User: The target is the tRNA-binding domain of methionine--tRNA ligase from Chlorobium limicola, and the binder is a nanobody.

Target: DFLKVDLRVATVLGAEKVKKAGKLLKLQLKVGTEARQVLAGIAQFYSPEEMVGKQVVLVANLAERTIRGEISQGMILAVEGADGRLCVVEPVGDEINGQQIQ

Starting binder: DVQLVESGGGLVQAGGSLRLSCAASGFIIDEFILYWGRQAPGKGREWVSGIYGDDDIAAYASSVKGRFTISRDNAKNTLYLQMNNLKPEDTALYYCVKKKRKRRYHRRKHYRYKYWGQGTQVTVSS

Modelled complex:
């Protein structure tokens, strides 16, 4: 069952805040040779500028959703700390893009 | 040493076009994430467009999508931004940024060096 969840390393190419949705960032992700837009509720903890260039873990096989008028093509993984802060999950090691996590 | 030099800015009427250049030295541009940012007077910095790696995947801020095109010329080690249908709200200092990731400590990731030039001014009159 775990093998049915498609976890991929993606690289953030761009990020911006979503108007009138102060908790959301709109992320433009590179996943292998494709691009995806993903919305993530991390704006209180991450600026758009600091997200550009990060590698993140994408759940790649989720159905598209529309959130506040924007299309989201997956979700990125984050860990919630005891104080409610979110920390984006990042790979450790060599830069890789599009690789499946197993 | 790493250096980024922006050029091509100027004064242009609304609806006009400009092409910005970012000449890079001290590194090979296709190995990094490069992006254009801008800063309007009295405003914070804003990501505009980025390009990754050797397969030319590009992304754009919603305010410029369809009007701006990012590209690079690896032989000239230069990043470009073609800006069409310019609007007064595009008035800003435009700068290019090289992102370098370090993976030794998570704390050092927060303080990793960004390299950016002094920028080139774009002024769009109405």
């Amino acid at each position: 069952d775990f093998l049915k969840v498609d976890l991929r390393v993606a690289t953030v190419l761009g990020a911006e805040k979503v108007k009138k949705a102060g908790k959301l960032l709109k992320l433009q992700l590179k996943v292998g040779t494709e691009a995806r837009q993903v919305l993530a509720g991390i704006a209180q903890f991450y600026s758009p500028e600091e997200m550009v260039g990060k590698q993140v873990v994408l759940v790649a096989n989720l159905a598209e959703r529309t959130i506040r008028g924007e299309i989201s093509q997956g979700m990125i993984l984050a860990v919630e700390g005891a104080d409610g802060r979110l920390c984006v999950v990042e790979p450790v090691g060599d830069e890789i893009n599009g690789q499946q996590i197993q | 040493d790493v250096q980024l030099v922006e050029s091509g800015g100027g004064l242009v009427q609304a609806g006009g076009s400009l092409r910005l250049s970012c000449a890079a030295s001290g590194f090979i541009i296709d190995e990094f994430i490069l992006y254009w940012g801008r800063q309007a007077p009295g405003k914070g910095r804003e990501w505009v467009s980025g390009i990754y790696g050797d397969d030319d995947i590009a992304a754009y801020a919603s305010s410029v999508k369809g009007r701006f095109t990012i590209s690079r010329d690896n032989a000239k080690n230069t990043l470009y931004l073609q800006m069409n249908n310019l609007k007064p709200e595009d008035t800003a200092l435009y700068y290019c940024v090289k992102k370098k990731r370090k993976r030794r400590y998570h704390r050092r990731k927060h303080y990793r060096y960004k390299y950016w030039g002094q920028g080139t001014q774009v002024t769009v009159s109405s």

Where is the site?

Model: It lies mostly on the target's strands, where Leu13, Val52 and Gly53 offer packing surface, bordered by charged Lys30, Glu49 and Glu95. All structures and binding effects here come from a computer model, not from measurement. Numbering is sequential along each chain, with no antibody scheme. Each variant makes replacements in the incumbent, the best binder so far, and is compared with it.

User: What comes of Tyr52 to Glu, Arg101 to Tyr and Arg103 to Ser?

Model: Predicted binding is about unchanged, so the starting binder stays. In CDR2, Glu52 gives up packing on target Thr11 but forms a salt bridge with target Lys30. In CDR3, position 101 loses its salt bridge to target Glu95, while Ser103 gains a backbone hydrogen bond there. These trades may cancel.

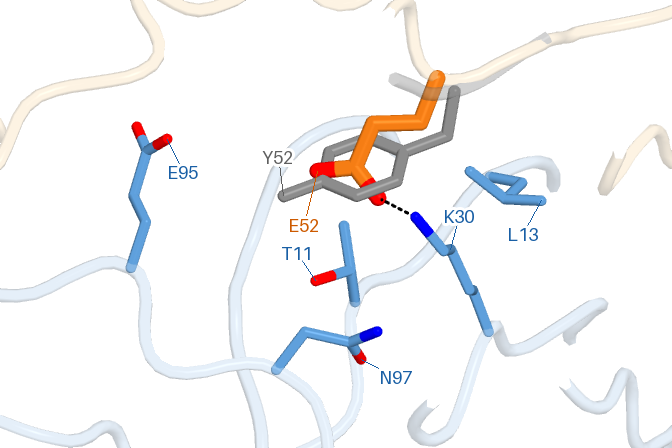
Tyr52 to Glu, with the old side chain gray, the new one orange, and target residues including Thr11, Leu13 and Lys30 blue. In every panel, a dashed line is a polar contact in that particular model; some don't hold up in repeat predictions, and the text doesn't count them.

User: And Ile33 to Thr, in CDR1?

Model: This is predicted to boost binding and becomes the incumbent. The smaller threonine still rests on target Gly53 but leaves target Thr11. Binder Tyr52 gains a backbone hydrogen bond to target Lys30, though binder Lys114 loses its salt bridge to target Glu49. Less bulk may let the neighboring loop settle better.

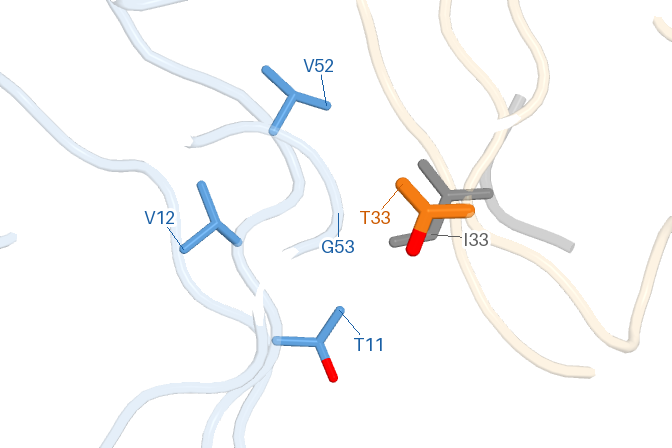
Ile33 to Thr, beside target Thr11, Val52 and Gly53.

User: What about Lys99 to Ile, Arg108 to Gly and Arg112 to Asn?

Model: The variant is more likely to bind, by the model, and all three CDR3 replacements carry forward. Ile99 keeps contact with target Gly53 but lacks lysine's hydrogen bond to the target Glu49 backbone. Neither arginine has a steady partner, and their successors only graze the target. Meanwhile, binder Arg103 engages target Glu90 and the target Val92 backbone. Thinning the loop's crowded positive charge may help, but no single replacement can be credited.

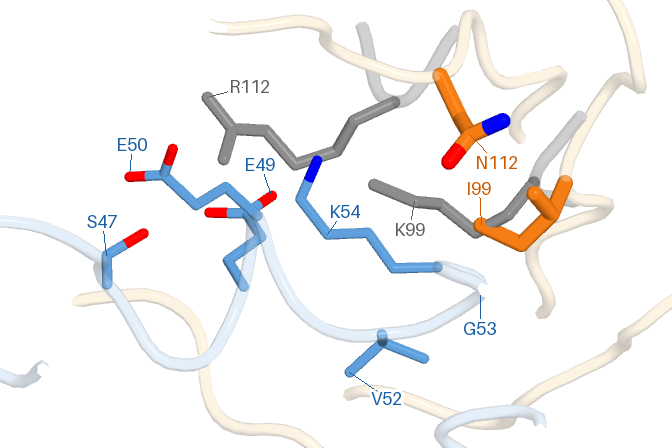
Lys99 to Ile and Arg112 to Asn, near target Glu49, Val52, Gly53 and Lys54.

User: How does Asp55 to Tyr fare?

Model: It is expected to hurt and is dropped. Asp55 in CDR2 pairs with the positive charge of target Lys30, whereas neutral tyrosine finds no lasting contact. Binder Tyr52 also loses its backbone hydrogen bond to that lysine, suggesting that the salt bridge steadies the loop.

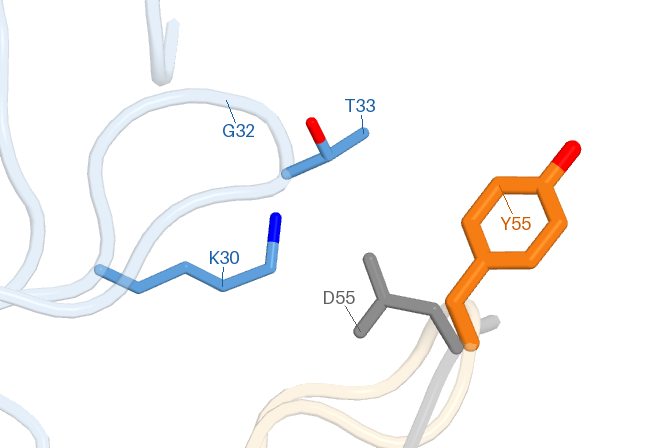
Asp55 to Tyr, with target Lys30, Gly32 and Thr33.

User: And His110 to Tyr?

Model: Little change in binding is predicted, so histidine stays. Either CDR3 residue makes a backbone hydrogen bond to target Lys54, which probably depends little on the ring attached.

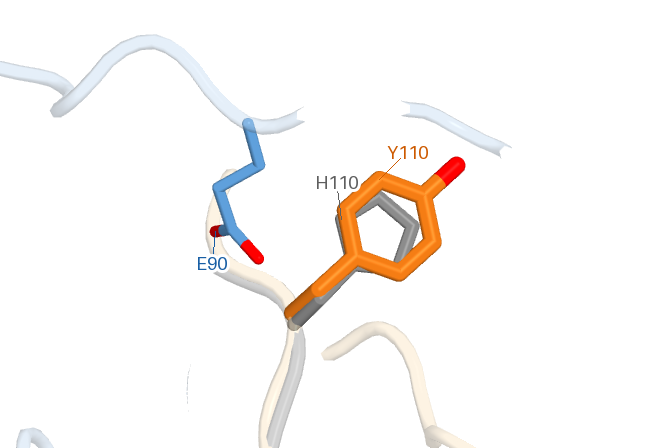
His110 to Tyr, with target Glu90.

User: What does Ile57 to Val do?

Model: It is expected to be neutral, leaving the incumbent in place. Valine covers the same target residues from CDR2, Lys30, Thr33 and Ala35, so isoleucine's extra carbon appears dispensable.

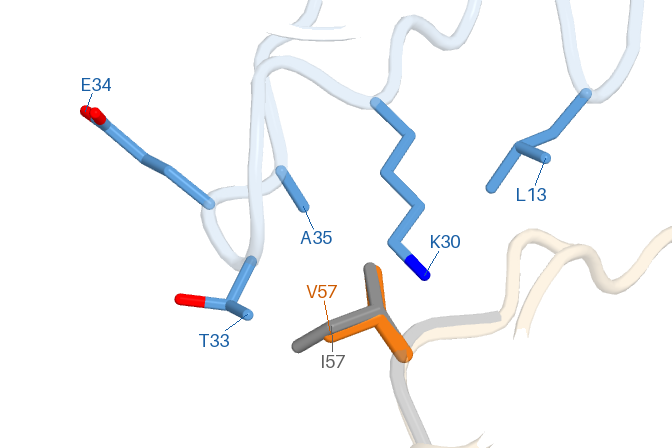
Ile57 to Val, beside target Lys30, Thr33 and Ala35.

User: Suppose Tyr52 to Asp joins Ile57 to Val and His110 to Tyr?

Model: The variant is about as likely to bind, by the model, and is not adopted. Asp52 trades tyrosine's contacts with target Thr11, Glu95 and Asn97 for packing on target Leu13 and a salt bridge to target Lys30. The other two replacements preserve their contacts. Charge pairing may make up for the missing ring.

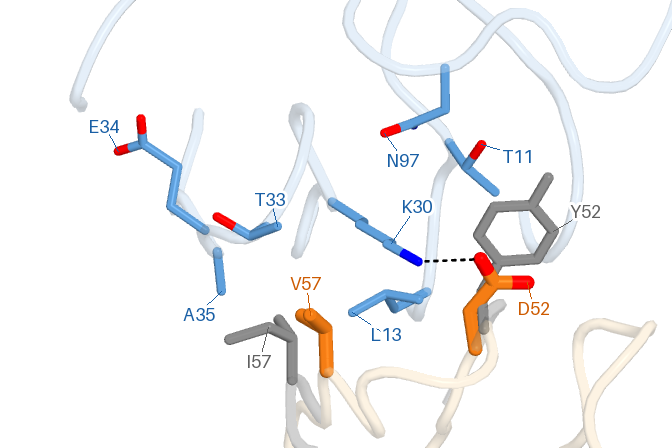
Tyr52 to Asp and Ile57 to Val, with target Leu13, Lys30, Thr33 and Ala35.

User: What of Gly50 to Thr, Arg101 to Met and Lys114 to Asn?

Model: Together they are predicted to diminish binding and are discarded. Thr50 in CDR2 gains a hydrogen bond to the target Leu13 backbone, but uncharged Met101 and Asn114 give up CDR3's salt bridges to target Glu95 and Glu49. Those losses may outweigh the gain, though their effects are not separated.

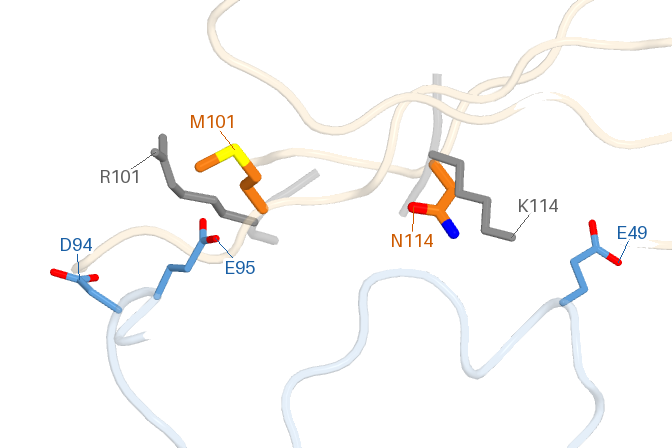
Arg101 to Met and Lys114 to Asn, with target Glu49, Asp94 and Glu95.

User: And Tyr35 to Leu, in CDR1?

Model: This variant is less likely to bind, by the model, so tyrosine remains. Both side chains lie against target Val52, and new contacts even appear elsewhere. The contacts do not explain the decline.

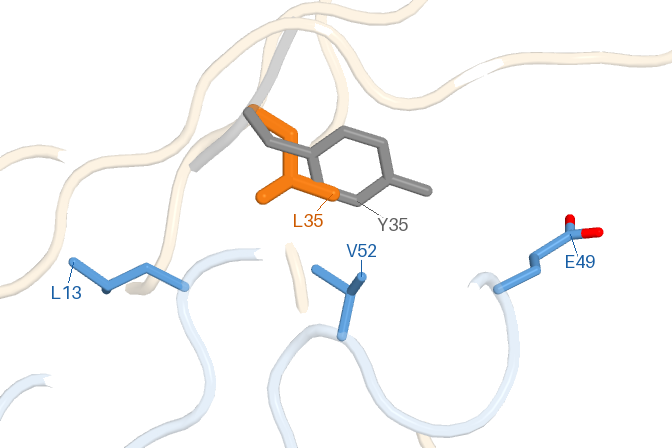
Tyr35 to Leu, near target Leu13, Glu49 and Val52.

User: How about Ile51 to Leu?

Model: Predicted binding holds level, and isoleucine is kept. This CDR2 position only brushes target Leu13 either way, so a similar hydrophobic residue plausibly changes little.

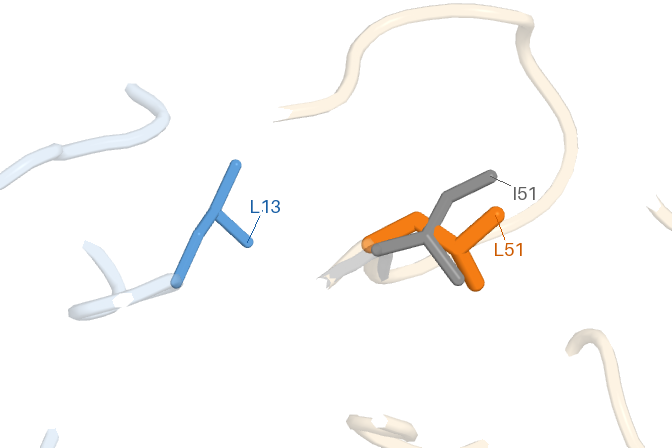
Ile51 to Leu, with target Leu13.

User: What happens with Gly50 to Asp?

Model: It is predicted to diminish binding sharply and is rejected. Gly50 lightly touches target Leu13, and with aspartate the model cannot place the binder reliably. A charged side chain may be hard to bury in this tight, hydrophobic spot, but that remains an inference.

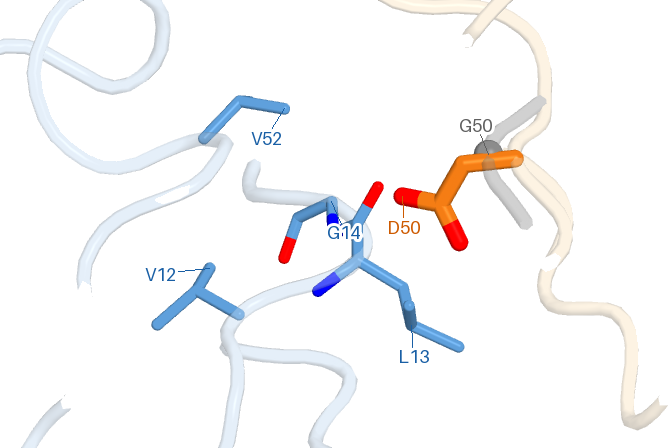
Gly50 to Asp, with the variant laid onto the earlier design's pose beside target Leu13, Gly14 and Val52.

User: And Thr33 to Tyr, Arg101 to Lys and Arg103 to Phe?

Model: The combination is expected to hurt, so the incumbent stands. Tyr33 adds contacts with target Leu13 and Val52. However, Lys101 fails to keep the salt bridge to target Glu95 despite its charge, and Phe103 lets go of target Glu90 and Val92. Arginine's reach and multiple hydrogen bond donors may matter on this acidic stretch.

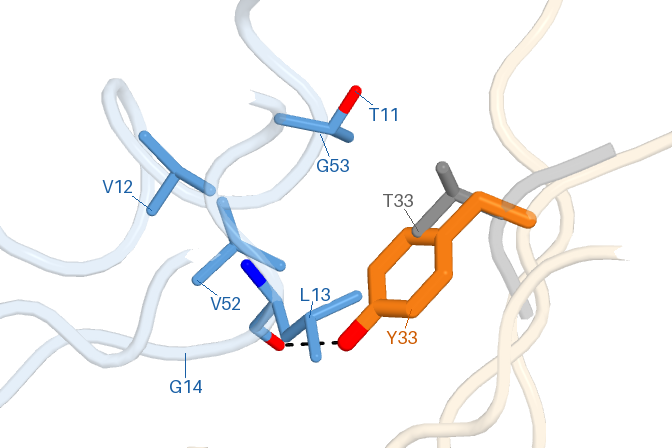
Thr33 to Tyr, with target Leu13, Val52 and Gly53.

User: What about Tyr52 to Leu, Asp55 to Glu, Ala59 to Gly and Lys114 to His?

Model: By the model, this variant is less likely to bind, and it is set aside. Glu55 preserves the salt bridge to target Lys30, but Leu52 lacks tyrosine's hydrogen bonds. Gly59 in CDR2 has no methyl to press against target Leu13 and Gln28, and His114 loses the salt bridge to target Glu49. Any of these could contribute.

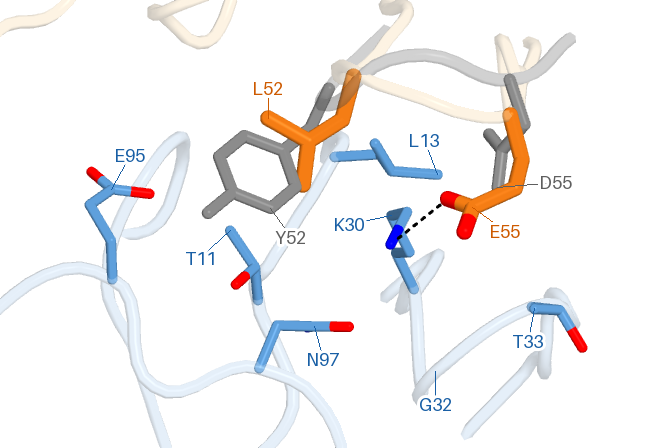
Tyr52 to Leu and Asp55 to Glu, near target Thr11, Lys30, Thr33 and Glu95.

User: And Ala58 to Gly, Arg107 to His and Lys109 to Thr?

Model: These are predicted to diminish binding, and none is kept. Positions 58 and 107 hardly meet the target to begin with. Lys109 in CDR3, however, engages the target's Phe45 backbone, Tyr46 and Glu50, and the short, neutral threonine holds none of them. That loss is a plausible cause, although binder Arg101 also loses its salt bridge.

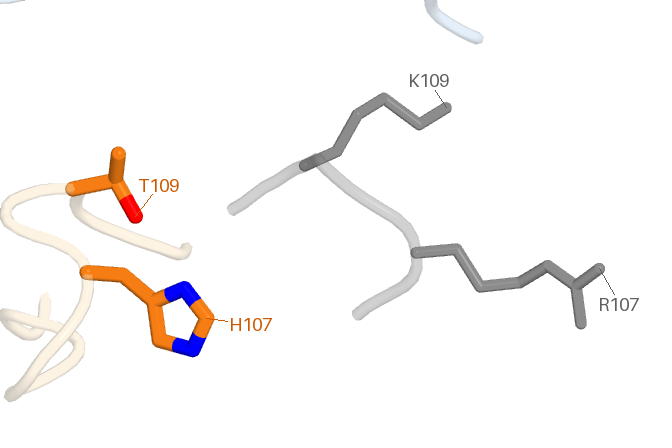
Lys109 to Thr and Arg107 to His, with the old binder laid onto the new pose and no target residue close enough to draw.

User: What comes of Phe32 to Tyr, Thr33 to Val, Ile57 to Val and Lys114 to Arg?

Model: The set is expected to help and becomes the incumbent. Position 32 in CDR1 has no steady target contact either way, and both valines keep their predecessors' packing. Arg114 loses the salt bridge to target Glu49 but hydrogen bonds to the target backbone at Val52 as well as Glu49. Val57 alone is neutral, and the contacts do not single out a cause.

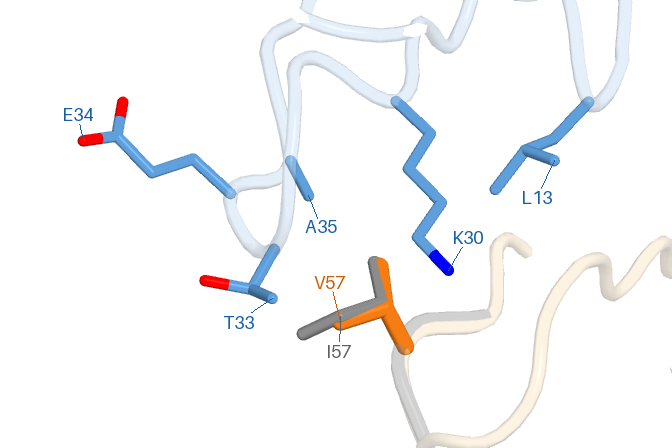
Ile57 to Val, with target Leu13, Lys30, Thr33 and Ala35.

User: How do Ile51 to Met, Tyr52 to Arg, Arg103 to Val and Lys109 to Leu fare?

Model: They are expected to hurt and are dropped. Met51 stays peripheral, and Arg52 gains a salt bridge to target Glu95 while leaving target Thr11 and Asn97. Hydrophobic Val103 and Leu109 cannot replace the salt bridges to target Glu90 and Glu50, which probably loosens CDR3.

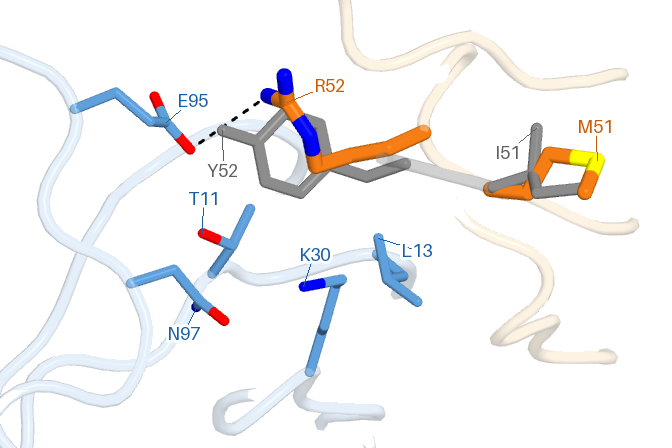
Tyr52 to Arg and Ile51 to Met, near target Leu13, Lys30 and Glu95.

User: And Ile99 to His?

Model: It is predicted to diminish binding, so isoleucine stays. Histidine keeps contact with target Gly53 and adds a hydrogen bond to the target Val52 backbone. Yet binder Arg103 loses its hold on target Glu90, Pro91 and Val92, suggesting that the local gain disturbs the rest of the loop.

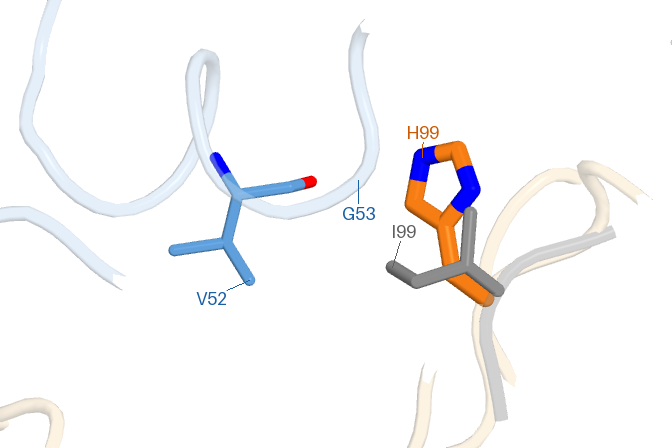
Ile99 to His, beside target Val52 and Gly53.

User: What about Tyr52 to Asp, Arg103 to Tyr and Lys109 to Arg?

Model: The variant is less likely to bind, by the model, and the incumbent remains. Asp52 again pairs with target Lys30. Tyr103 merely skims target Glu90 and Pro91, losing arginine's polar bonds. Arg109 keeps lysine's contacts but sits near the like charge of target Arg85. Both CDR3 changes could be costly.

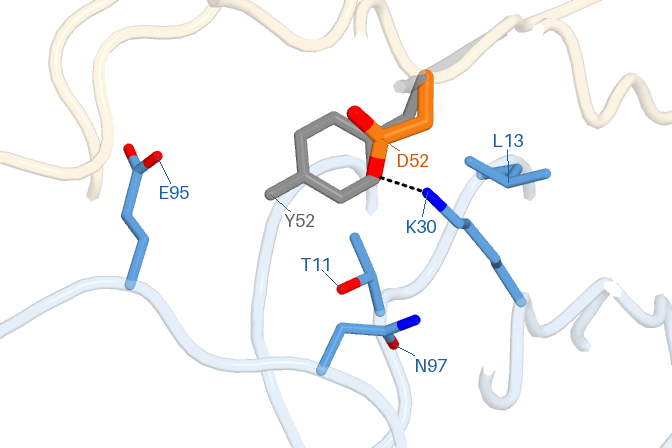
Tyr52 to Asp, with target Thr11, Lys30, Glu95 and Asn97.

User: Which design is best overall?

Model: The incumbent carrying Phe32 to Tyr, Ile33 to Val, Ile57 to Val, Lys99 to Ile, Arg108 to Gly, Arg112 to Asn and Lys114 to Arg. By the model, it is far more likely to bind than the start, and its interface is confidently predicted.

Final binder: DVQLVESGGGLVQAGGSLRLSCAASGFIIDEYVLYWGRQAPGKGREWVSGIYGDDDVAAYASSVKGRFTISRDNAKNTLYLQMNNLKPEDTALYYCVKIKRKRRYHRGKHYNYRYWGQGTQVTVSS

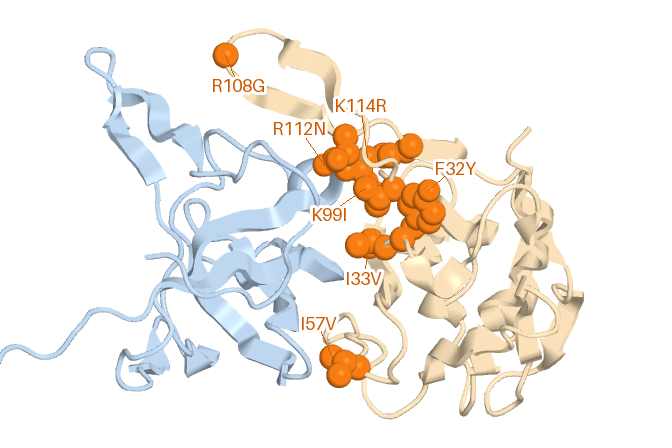
The whole final complex, with the target pale blue, the binder pale orange and side chains that differ from the start as orange spheres.

User: What does this target want from a binder?

Model: The predictions favor a closely packed center. Binder Trp47 and Ala59 cover target Leu13, binder Tyr35 meets target Val52, and branched side chains at binder positions 33 and 99 rest on target Gly53. Position 33 does well with threonine or valine, and 57 accepts valine or isoleucine.

Around that center, they favor complementary charge: an acid at binder 55 for target Lys30, arginines at 101 and 103 for target Glu95 and Glu90, and lysine at 109 for target Glu50. A long basic side chain at 114 reaches the target Glu49 backbone, while binder Tyr52 supplies both packing and hydrogen bonds.

They argue against aspartate at binder 50 above all, and against leucine at 35, tyrosine at 55 and histidine at 99. Removing CDR3's engaged basic residues also looks risky, though that evidence comes from combined replacements.